Researcher: The binder covers a mostly helical surface of phage tail protein E from Gammaproteobacteria, where hydrophobic side chains lie among charged ones. It is a nanobody, and numbering runs sequentially along each chain, without an antibody scheme.

Target: MSISITLNFPITLGTGEVLDTLSVRRAKVKDIRKMSEHKNDADKEMHLLSSLTGLVPEDLDNLDISDYAKLQEVMKEMAAGK

Starting nanobody: EVQLVESGGGLVQPGGSLTLSCAASGSISSFLFMAWYRQAPGKKRELVAGIFSDGDKSYMDSVKGRFTISRDNAKNSVYLQMNSLRAEDTAVYYCTAIAWDSEEFRLIEYWGQGTLVTVSS

In silico complex, binder last:
């Protein structure tokens, strides 16, 4: 099960492809283990989102702040059991 | 500020049982994942059991069938029932939680101080 997000500001991937939507899957234990390898909470969050979206952190760094906030809202909803 | 407080550790004979408890306190939001890790002397910390917000559970292979993780959503608490304890289960057990923190606007991983479990005859 995954949640689809439409980006307010599409991003260009390293391949030159323009991405205007993201798909976010549910977290698994392996994603948690990978997230926990990082020391600070910002890096933990970034690497969890990287695992769940399939995008490398560098591509996530290119998101408009309003679009990154949409990803954070999805994580908040997952924490609430939705 | 969220604090995790573990309890229930102690000395027990092989084959015995213990229940570990962990209560989350402070400014608490929803928990994506709550878990128990353990670390024995000279060994790396390992994930023993975890439980997601939707109730999905995971166990390391060596504890399957012997340990049961559960949570009490009303108390923001997680428990580890440990049965058929063995000497190799001797470790400091840490409660962890990954929760949305509304003041920080992100997921944060919280750790307790740990509780010692010693399995010895």
């Amino acid at each position: 099960m995954s949640i689809s997000i439409t980006l307010n500001f599409p991003i260009t991937l390293g391949t030159g492809e323009v991405l205007d939507t993201l798909s976010v899957r549910r977290a698994k234990v392996k994603d948690i283990r990978k997230m926990s390898e990082h020391k600070n909470d910002a890096d933990k969050e970034m690497h969890l989102l990287s695992s769940l979206t399939g995008l490398v952190p560098e591509d996530l760094d290119n998101l408009d702040i309003s679009d990154y906030a949409k990803l954070q809202e999805v994580m908040k909803e997952m924490a609430a059991g939705k | 500020e969220v604090q995790l407080v573990e309890s229930g550790g102690g000395l027990v004979q092989p084959g015995g049982s213990l229940t570990l408890s962990c209560a989350a306190s402070g400014s608490i939001s929803s928990f994506l994942f709550m878990a128990w890790y353990r670390q024995a002397p000279g060994k790396k910390r390992e994930l023993v059991a975890g439980i997601f917000s939707d109730g999905d559970k995971s166990y390391m292979d060596s504890v399957k069938g012997r340990f049961t993780i559960s949570r009490d959503n009303a108390k923001n608490s997680v428990y580890l029932q440990m049965n058929s304890l063995r000497a190799e289960d001797t470790a400091v057990y840490y409660c962890t939680a990954i929760a949305w923190d509304s003041e920080e606007f992100r997921l944060i991983e919280y750790w307790g101080q740990g509780t010692l479990v010693t399995v010895s005859s």

How do the two meet?

Modeller: All structures and outcomes here are computed, with a model's rating of the interface standing in for measurement. The binder's CDR1 and CDR2 cover the target's Val29, Ile32, Met78 and Ala79. CDR3 reaches across to the target's Ser36, Asp41, Lys44 and Glu45, and to the helix carrying Gln72, Met75 and Lys76.

Researcher: What happens with S30G, S53N, D56E and E109Q together?

Modeller: Predicted binding is stronger. The binder's Asn53 hydrogen-bonds to the target backbone at Met78 and Ala79, where serine reached only Met78. Gln109 trades a salt bridge with the target's Lys44 for a hydrogen bond and keeps its bond to Ser36. Gly30 largely gives up contact with Ala79, and position 56 has no stable partner either way. No single substitution can take the credit. All four enter the parent sequence, the best design so far, against which each variant is compared.

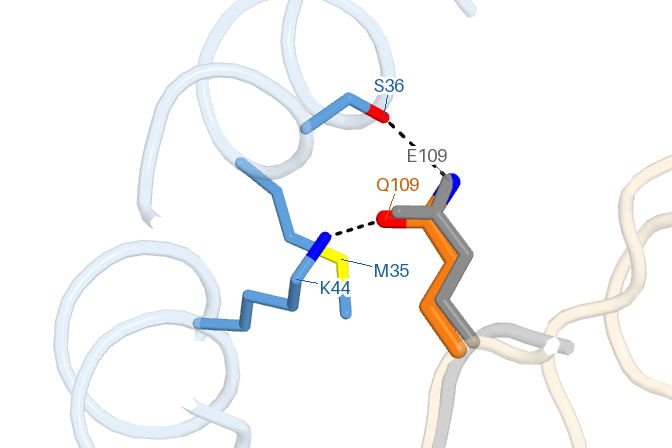
E109Q, with the old side chain gray, the new one orange, and the target's Met35, Ser36 and Lys44 blue. Throughout, dashed lines are the polar contacts of just the one model drawn; a bond that most other predictions lack is treated as absent in the text.

Researcher: What does G30I do in CDR1?

Modeller: The score is about level. Isoleucine rests against the target's Ala79 and Ala80, whereas glycine only grazes Ala79. The added packing brings no evident benefit, so Gly30 stays.

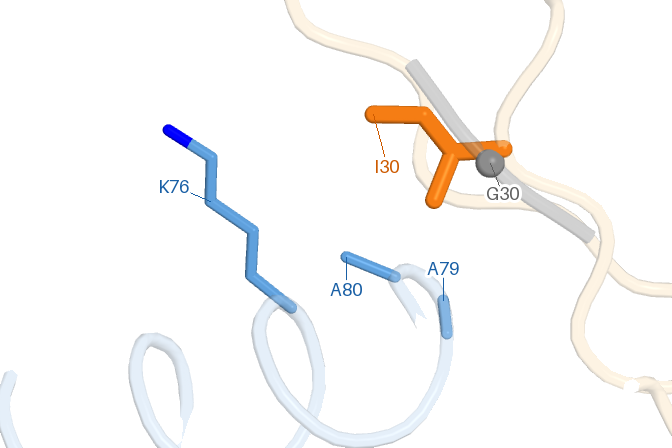
G30I beside the target's Lys76, Ala79 and Ala80.

Researcher: And I108H, in CDR3?

Modeller: It is expected to hurt. Histidine keeps isoleucine's packing against the target's Asp41 and adds a hydrogen bond. However, the binder's Arg106 loses its salt bridge to Glu45, and Gln109 stops packing against Ser36. Those losses may outweigh the new bond.

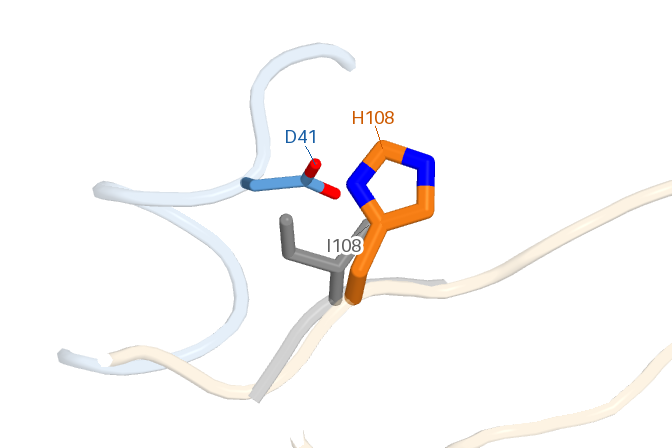
I108H beside the target's Asp41.

Researcher: How does Q109Y fare?

Modeller: Predicted affinity falls sharply. Glutamine hydrogen-bonds to the target's Ser36 and Lys44, and a bulky ring may not fit that polar site. The model cannot place this variant reliably, so its new contacts are unknown.

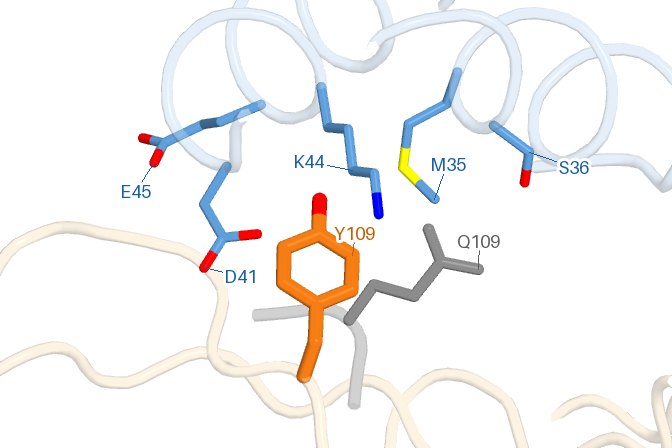
Q109Y with the target's Met35, Ser36, Asp41, Lys44 and Glu45.

Researcher: What about L107F, in the same loop?

Modeller: That variant is inferior by the score. Leucine lies against the target's Met75. Phenylalanine also reaches Lys76 and Ala79, and its backbone bonds to Glu45. Yet the binder's Trp100 loses its packing with Met75, as does Phe105 with Gln72, suggesting that the ring crowds its neighbours.

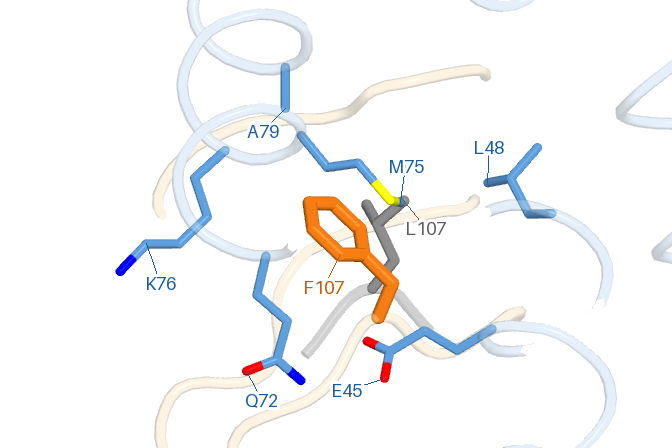
L107F with the target's Glu45, Gln72, Met75, Lys76 and Ala79.

Researcher: What is the result of W100S?

Modeller: The nanobody is far less likely to bind, by the model. This CDR3 tryptophan spreads over the target's Gln72, Met75 and Lys76. The variant has no dependable pose, but serine is presumably too small to cover that stretch of helix.

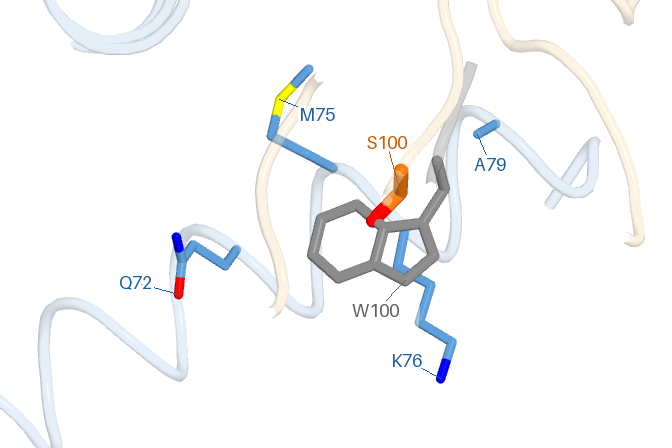
W100S with the target's Gln72, Met75, Lys76 and Ala79.

Researcher: And L32R, in CDR1?

Modeller: Predicted binding is much weaker. The binder's Leu32 sits against the target's Met78 and Ala79, a nonpolar patch that probably suits a long, charged side chain poorly. Where arginine would actually settle is uncertain.

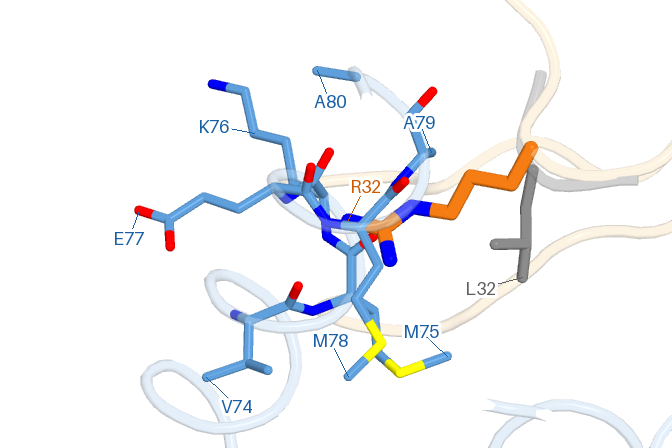
L32R laid onto the earlier design's pose, with the target's Val74 through Ala80.

Researcher: What does F31I do next door?

Modeller: Predicted affinity rises, and Ile31 joins the parent sequence. Both residues make the same backbone-to-backbone hydrogen bond with the target's Ala79, while the binder's Phe105 loses its hydrogen bond and packing with Gln72. These contacts do not explain the gain.

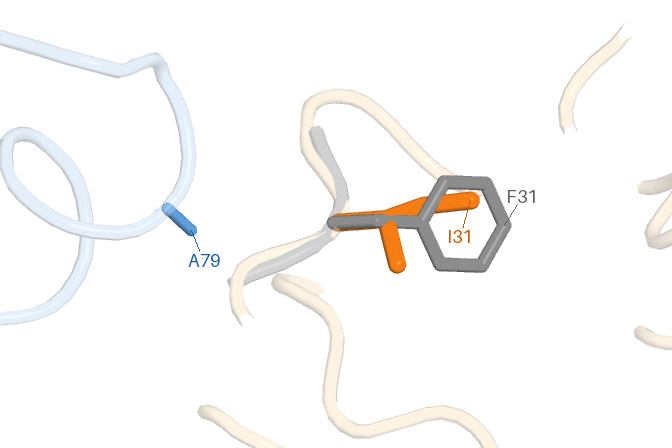
F31I beside the target's Ala79.

Researcher: How about F33Y?

Modeller: This substitution is expected to hurt. The binder's Phe33 touches the target's Val29 and Ile32, but tyrosine keeps only Ile32, and the binder's Ser58 also loses Val29. The added hydroxyl may shift the ring on this hydrophobic patch.

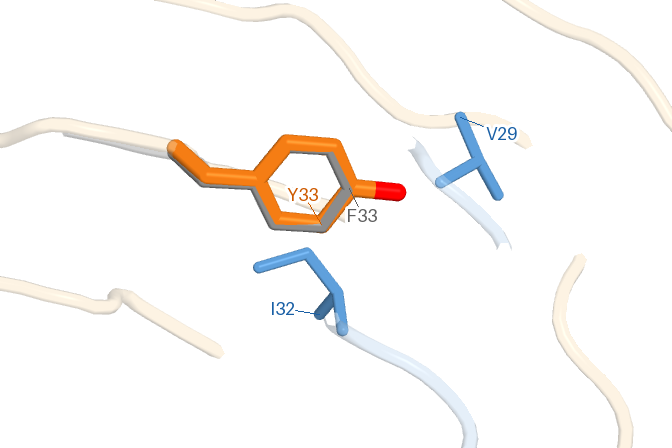
F33Y with the target's Val29 and Ile32.

Researcher: Suppose CDR3 takes I98V, L107V, I108S and Q109N at once.

Modeller: Predicted binding is essentially unchanged, and none is carried forward. Val98 still meets the target's Ile32 and Met35, Val107 keeps Met75 and adds Glu45, and Asn109 bonds to Ser36 and, through its backbone, Lys44. Ser108 only skims Asp41 and nearby residues. Elsewhere, the binder's Phe105 regains its bond to Gln72, while Arg106 loses its salt bridge and Trp100 and Ser58 lose some packing. Gains and losses may cancel.

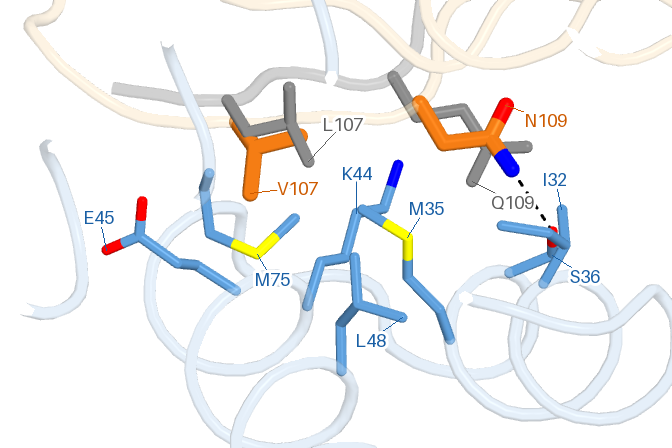
L107V and Q109N with the target's Ser36, Lys44, Glu45 and Met75.

Researcher: What comes of N53L, in CDR2?

Modeller: Predicted affinity falls. Leucine lies along the target's Ala79, Ala80 and Gly81, but its side chain cannot make asparagine's hydrogen bonds to the backbone of Met78 and Ala79. That backbone appears to prefer a polar partner.

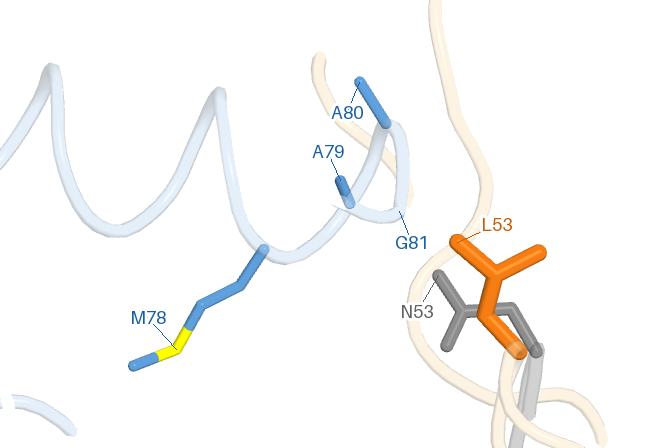
N53L with the target's Met78, Ala79, Ala80 and Gly81.

Researcher: And L107Y?

Modeller: It is far inferior by the score. Tyrosine keeps leucine's contact with the target's Met75, reaches Lys76 and hydrogen-bonds to the backbone of both. Despite other gains nearby, the binder loses the bonds from Ile31 to Ala79 and from Asn53 to Met78, plus Trp100's packing with Met75. As with phenylalanine, a ring here seems to gain contacts at its neighbours' expense.

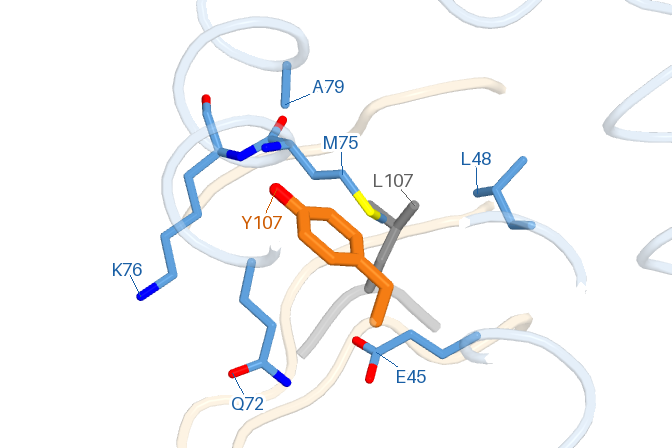
L107Y with the target's Glu45, Gln72, Met75, Lys76 and Ala79.

Researcher: How does the combination of L32H, I98V, F105R and L107F do?

Modeller: By the model, it is much less likely to bind. His32 keeps leucine's partners, Val98 loses the target's Ile32, and position 105 remains marginal. Phe107 again extends to Lys76 and Ala79, while the binder's Trp100 loses Met75 and Ile31 loses its backbone bond. This resembles the other variants with a ring at 107, though the blame cannot be assigned to one substitution.

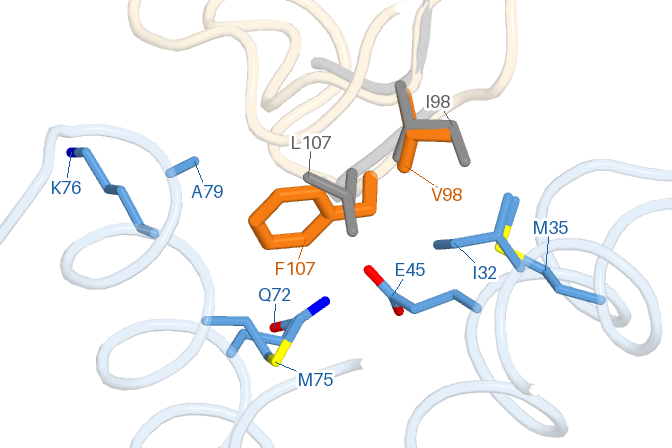
L107F and I98V with the target's Ile32, Met35, Met75, Lys76 and Ala79.

Researcher: What about F52L, in CDR2?

Modeller: Predicted binding is weaker. The binder's Phe52 spans the target's Ala27, Lys28, Val29 and Ile32, whereas leucine reaches only Lys28 and Val29. New contacts from the binder's Glu56 and Gln109 apparently fail to replace that coverage.

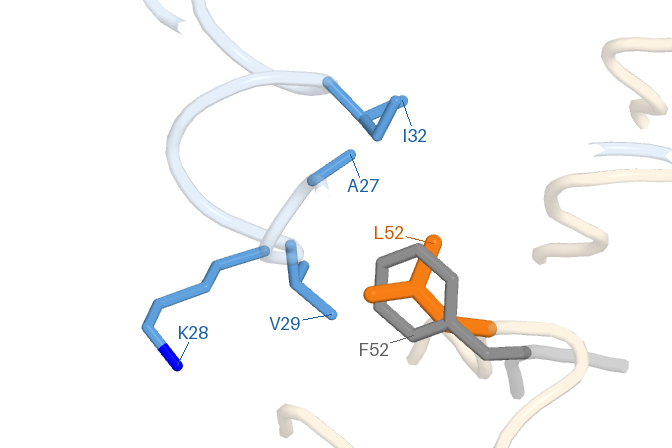
F52L with the target's Ala27, Lys28, Val29 and Ile32.

Researcher: What does F105R do alone?

Modeller: It is superior by the score, so the parent sequence now carries Arg105. Either side chain merely brushes the target's Gln72, leaving the gain unexplained by contacts. The earlier combination containing it shows how a favorable substitution can be masked by its companions.

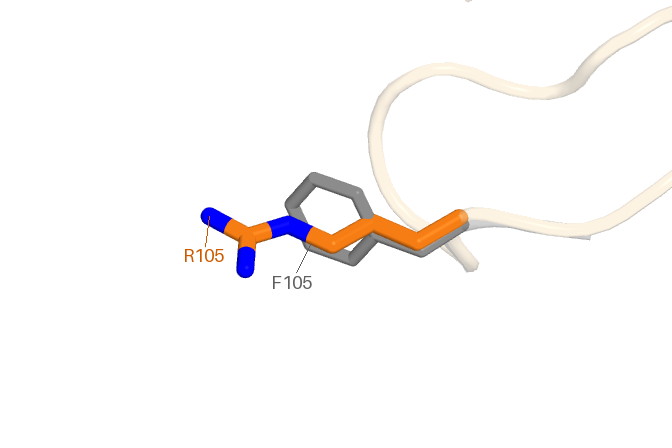
F105R, with no target residue close enough to be drawn.

Researcher: And E103R, nearby in CDR3?

Modeller: Predicted affinity hardly moves, and Glu103 stays. Neither residue has a lasting contact with the target, which may be why reversing the charge matters so little.

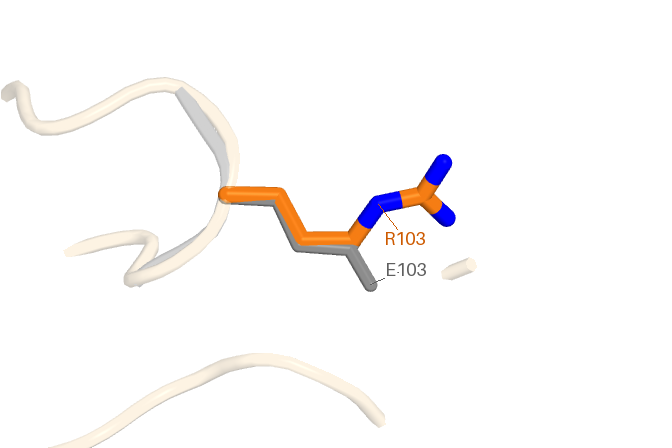
E103R, with no target residue near enough to appear.

Researcher: How does F52L fare with Arg105 in place?

Modeller: It is again expected to hurt. Leucine gives up the target's Ala27 and Ile32 as before, and this time the binder's Asp54 also loses its salt bridge to Arg26.

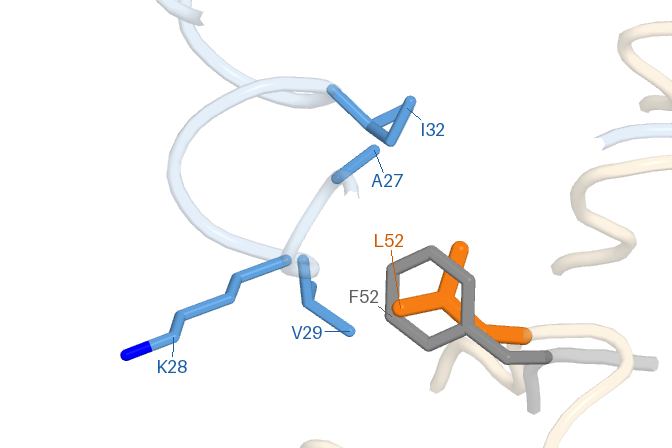
F52L beside the target's Ala27, Lys28, Val29 and Ile32.

Researcher: What happens with I98V by itself?

Modeller: The variant scores about the same, so Ile98 is kept. Valine is one carbon smaller but still packs against the target's Ile32 and Met35, which seems sufficient.

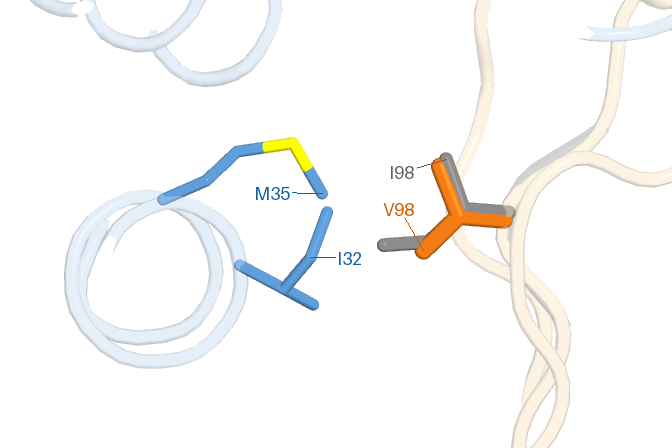
I98V with the target's Ile32 and Met35.

Researcher: And F52I?

Modeller: Modelled affinity falls. Like leucine, isoleucine holds the target's Lys28 and Val29 but misses Ala27 and Ile32, and the salt bridge from the binder's Asp54 is lost. Hydrophobicity alone looks insufficient here, and the breadth of the ring probably matters.

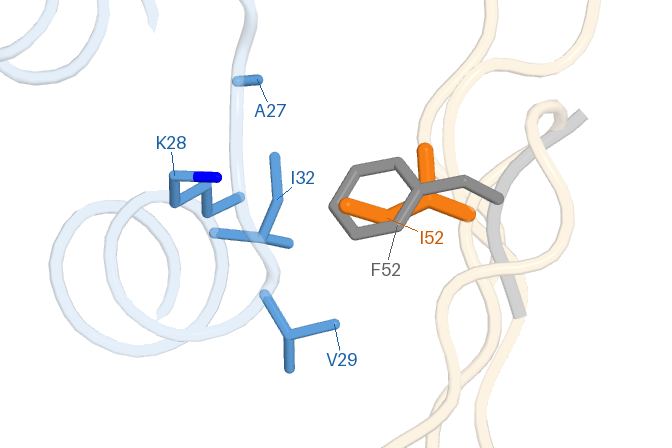
F52I with the target's Ala27, Lys28, Val29 and Ile32.

Researcher: Which design is best overall?

Modeller: The one carrying S30G, F31I, S53N, D56E, F105R and E109Q. Its predicted binding is far stronger than that of the starting nanobody, and its interface is modelled with confidence.

Final sequence: EVQLVESGGGLVQPGGSLTLSCAASGSISGILFMAWYRQAPGKKRELVAGIFNDGEKSYMDSVKGRFTISRDNAKNSVYLQMNSLRAEDTAVYYCTAIAWDSEERRLIQYWGQGTLVTVSS

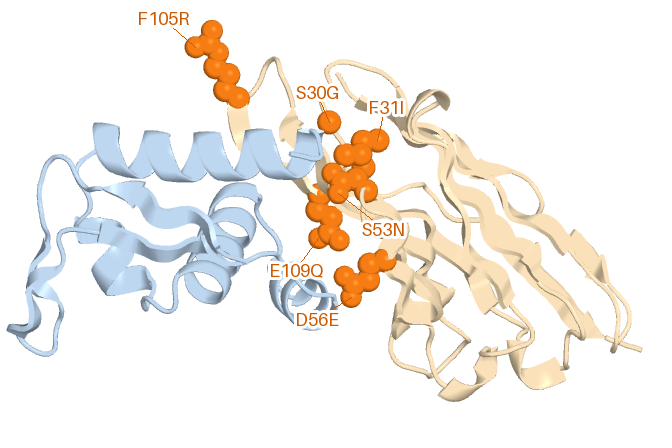
The whole final complex, with the target pale blue, the binder pale orange, and side chains that differ from the start as orange spheres.

Researcher: What does this target want from a binder?

Modeller: The predictions favor hydrophobic cover in two areas. Around the target's Val29, Ile32 and Met35, that means phenylalanine at binder positions 33 and 52, and isoleucine or valine at 98. Along the target's helix from Gln72 to Ala79, it means the binder's Trp100, Leu32 and an aliphatic residue such as leucine at 107.

They also favor compact polar partners: the binder's Asn53 for the target backbone at Met78 and Ala79, and an amide such as Gln109 for Ser36 and Lys44, with Asp54 pairing with Arg26. The binder's Ile31 and Arg105 are preferred for reasons the contacts do not reveal.

In the binder, the predictions argue against aromatic rings at 107, tyrosine at 33 or 109, histidine at 108, arginine at 32, leucine at 53, and smaller side chains at 52 or 100. An added contact is not expected to help if it displaces those its neighbours already make.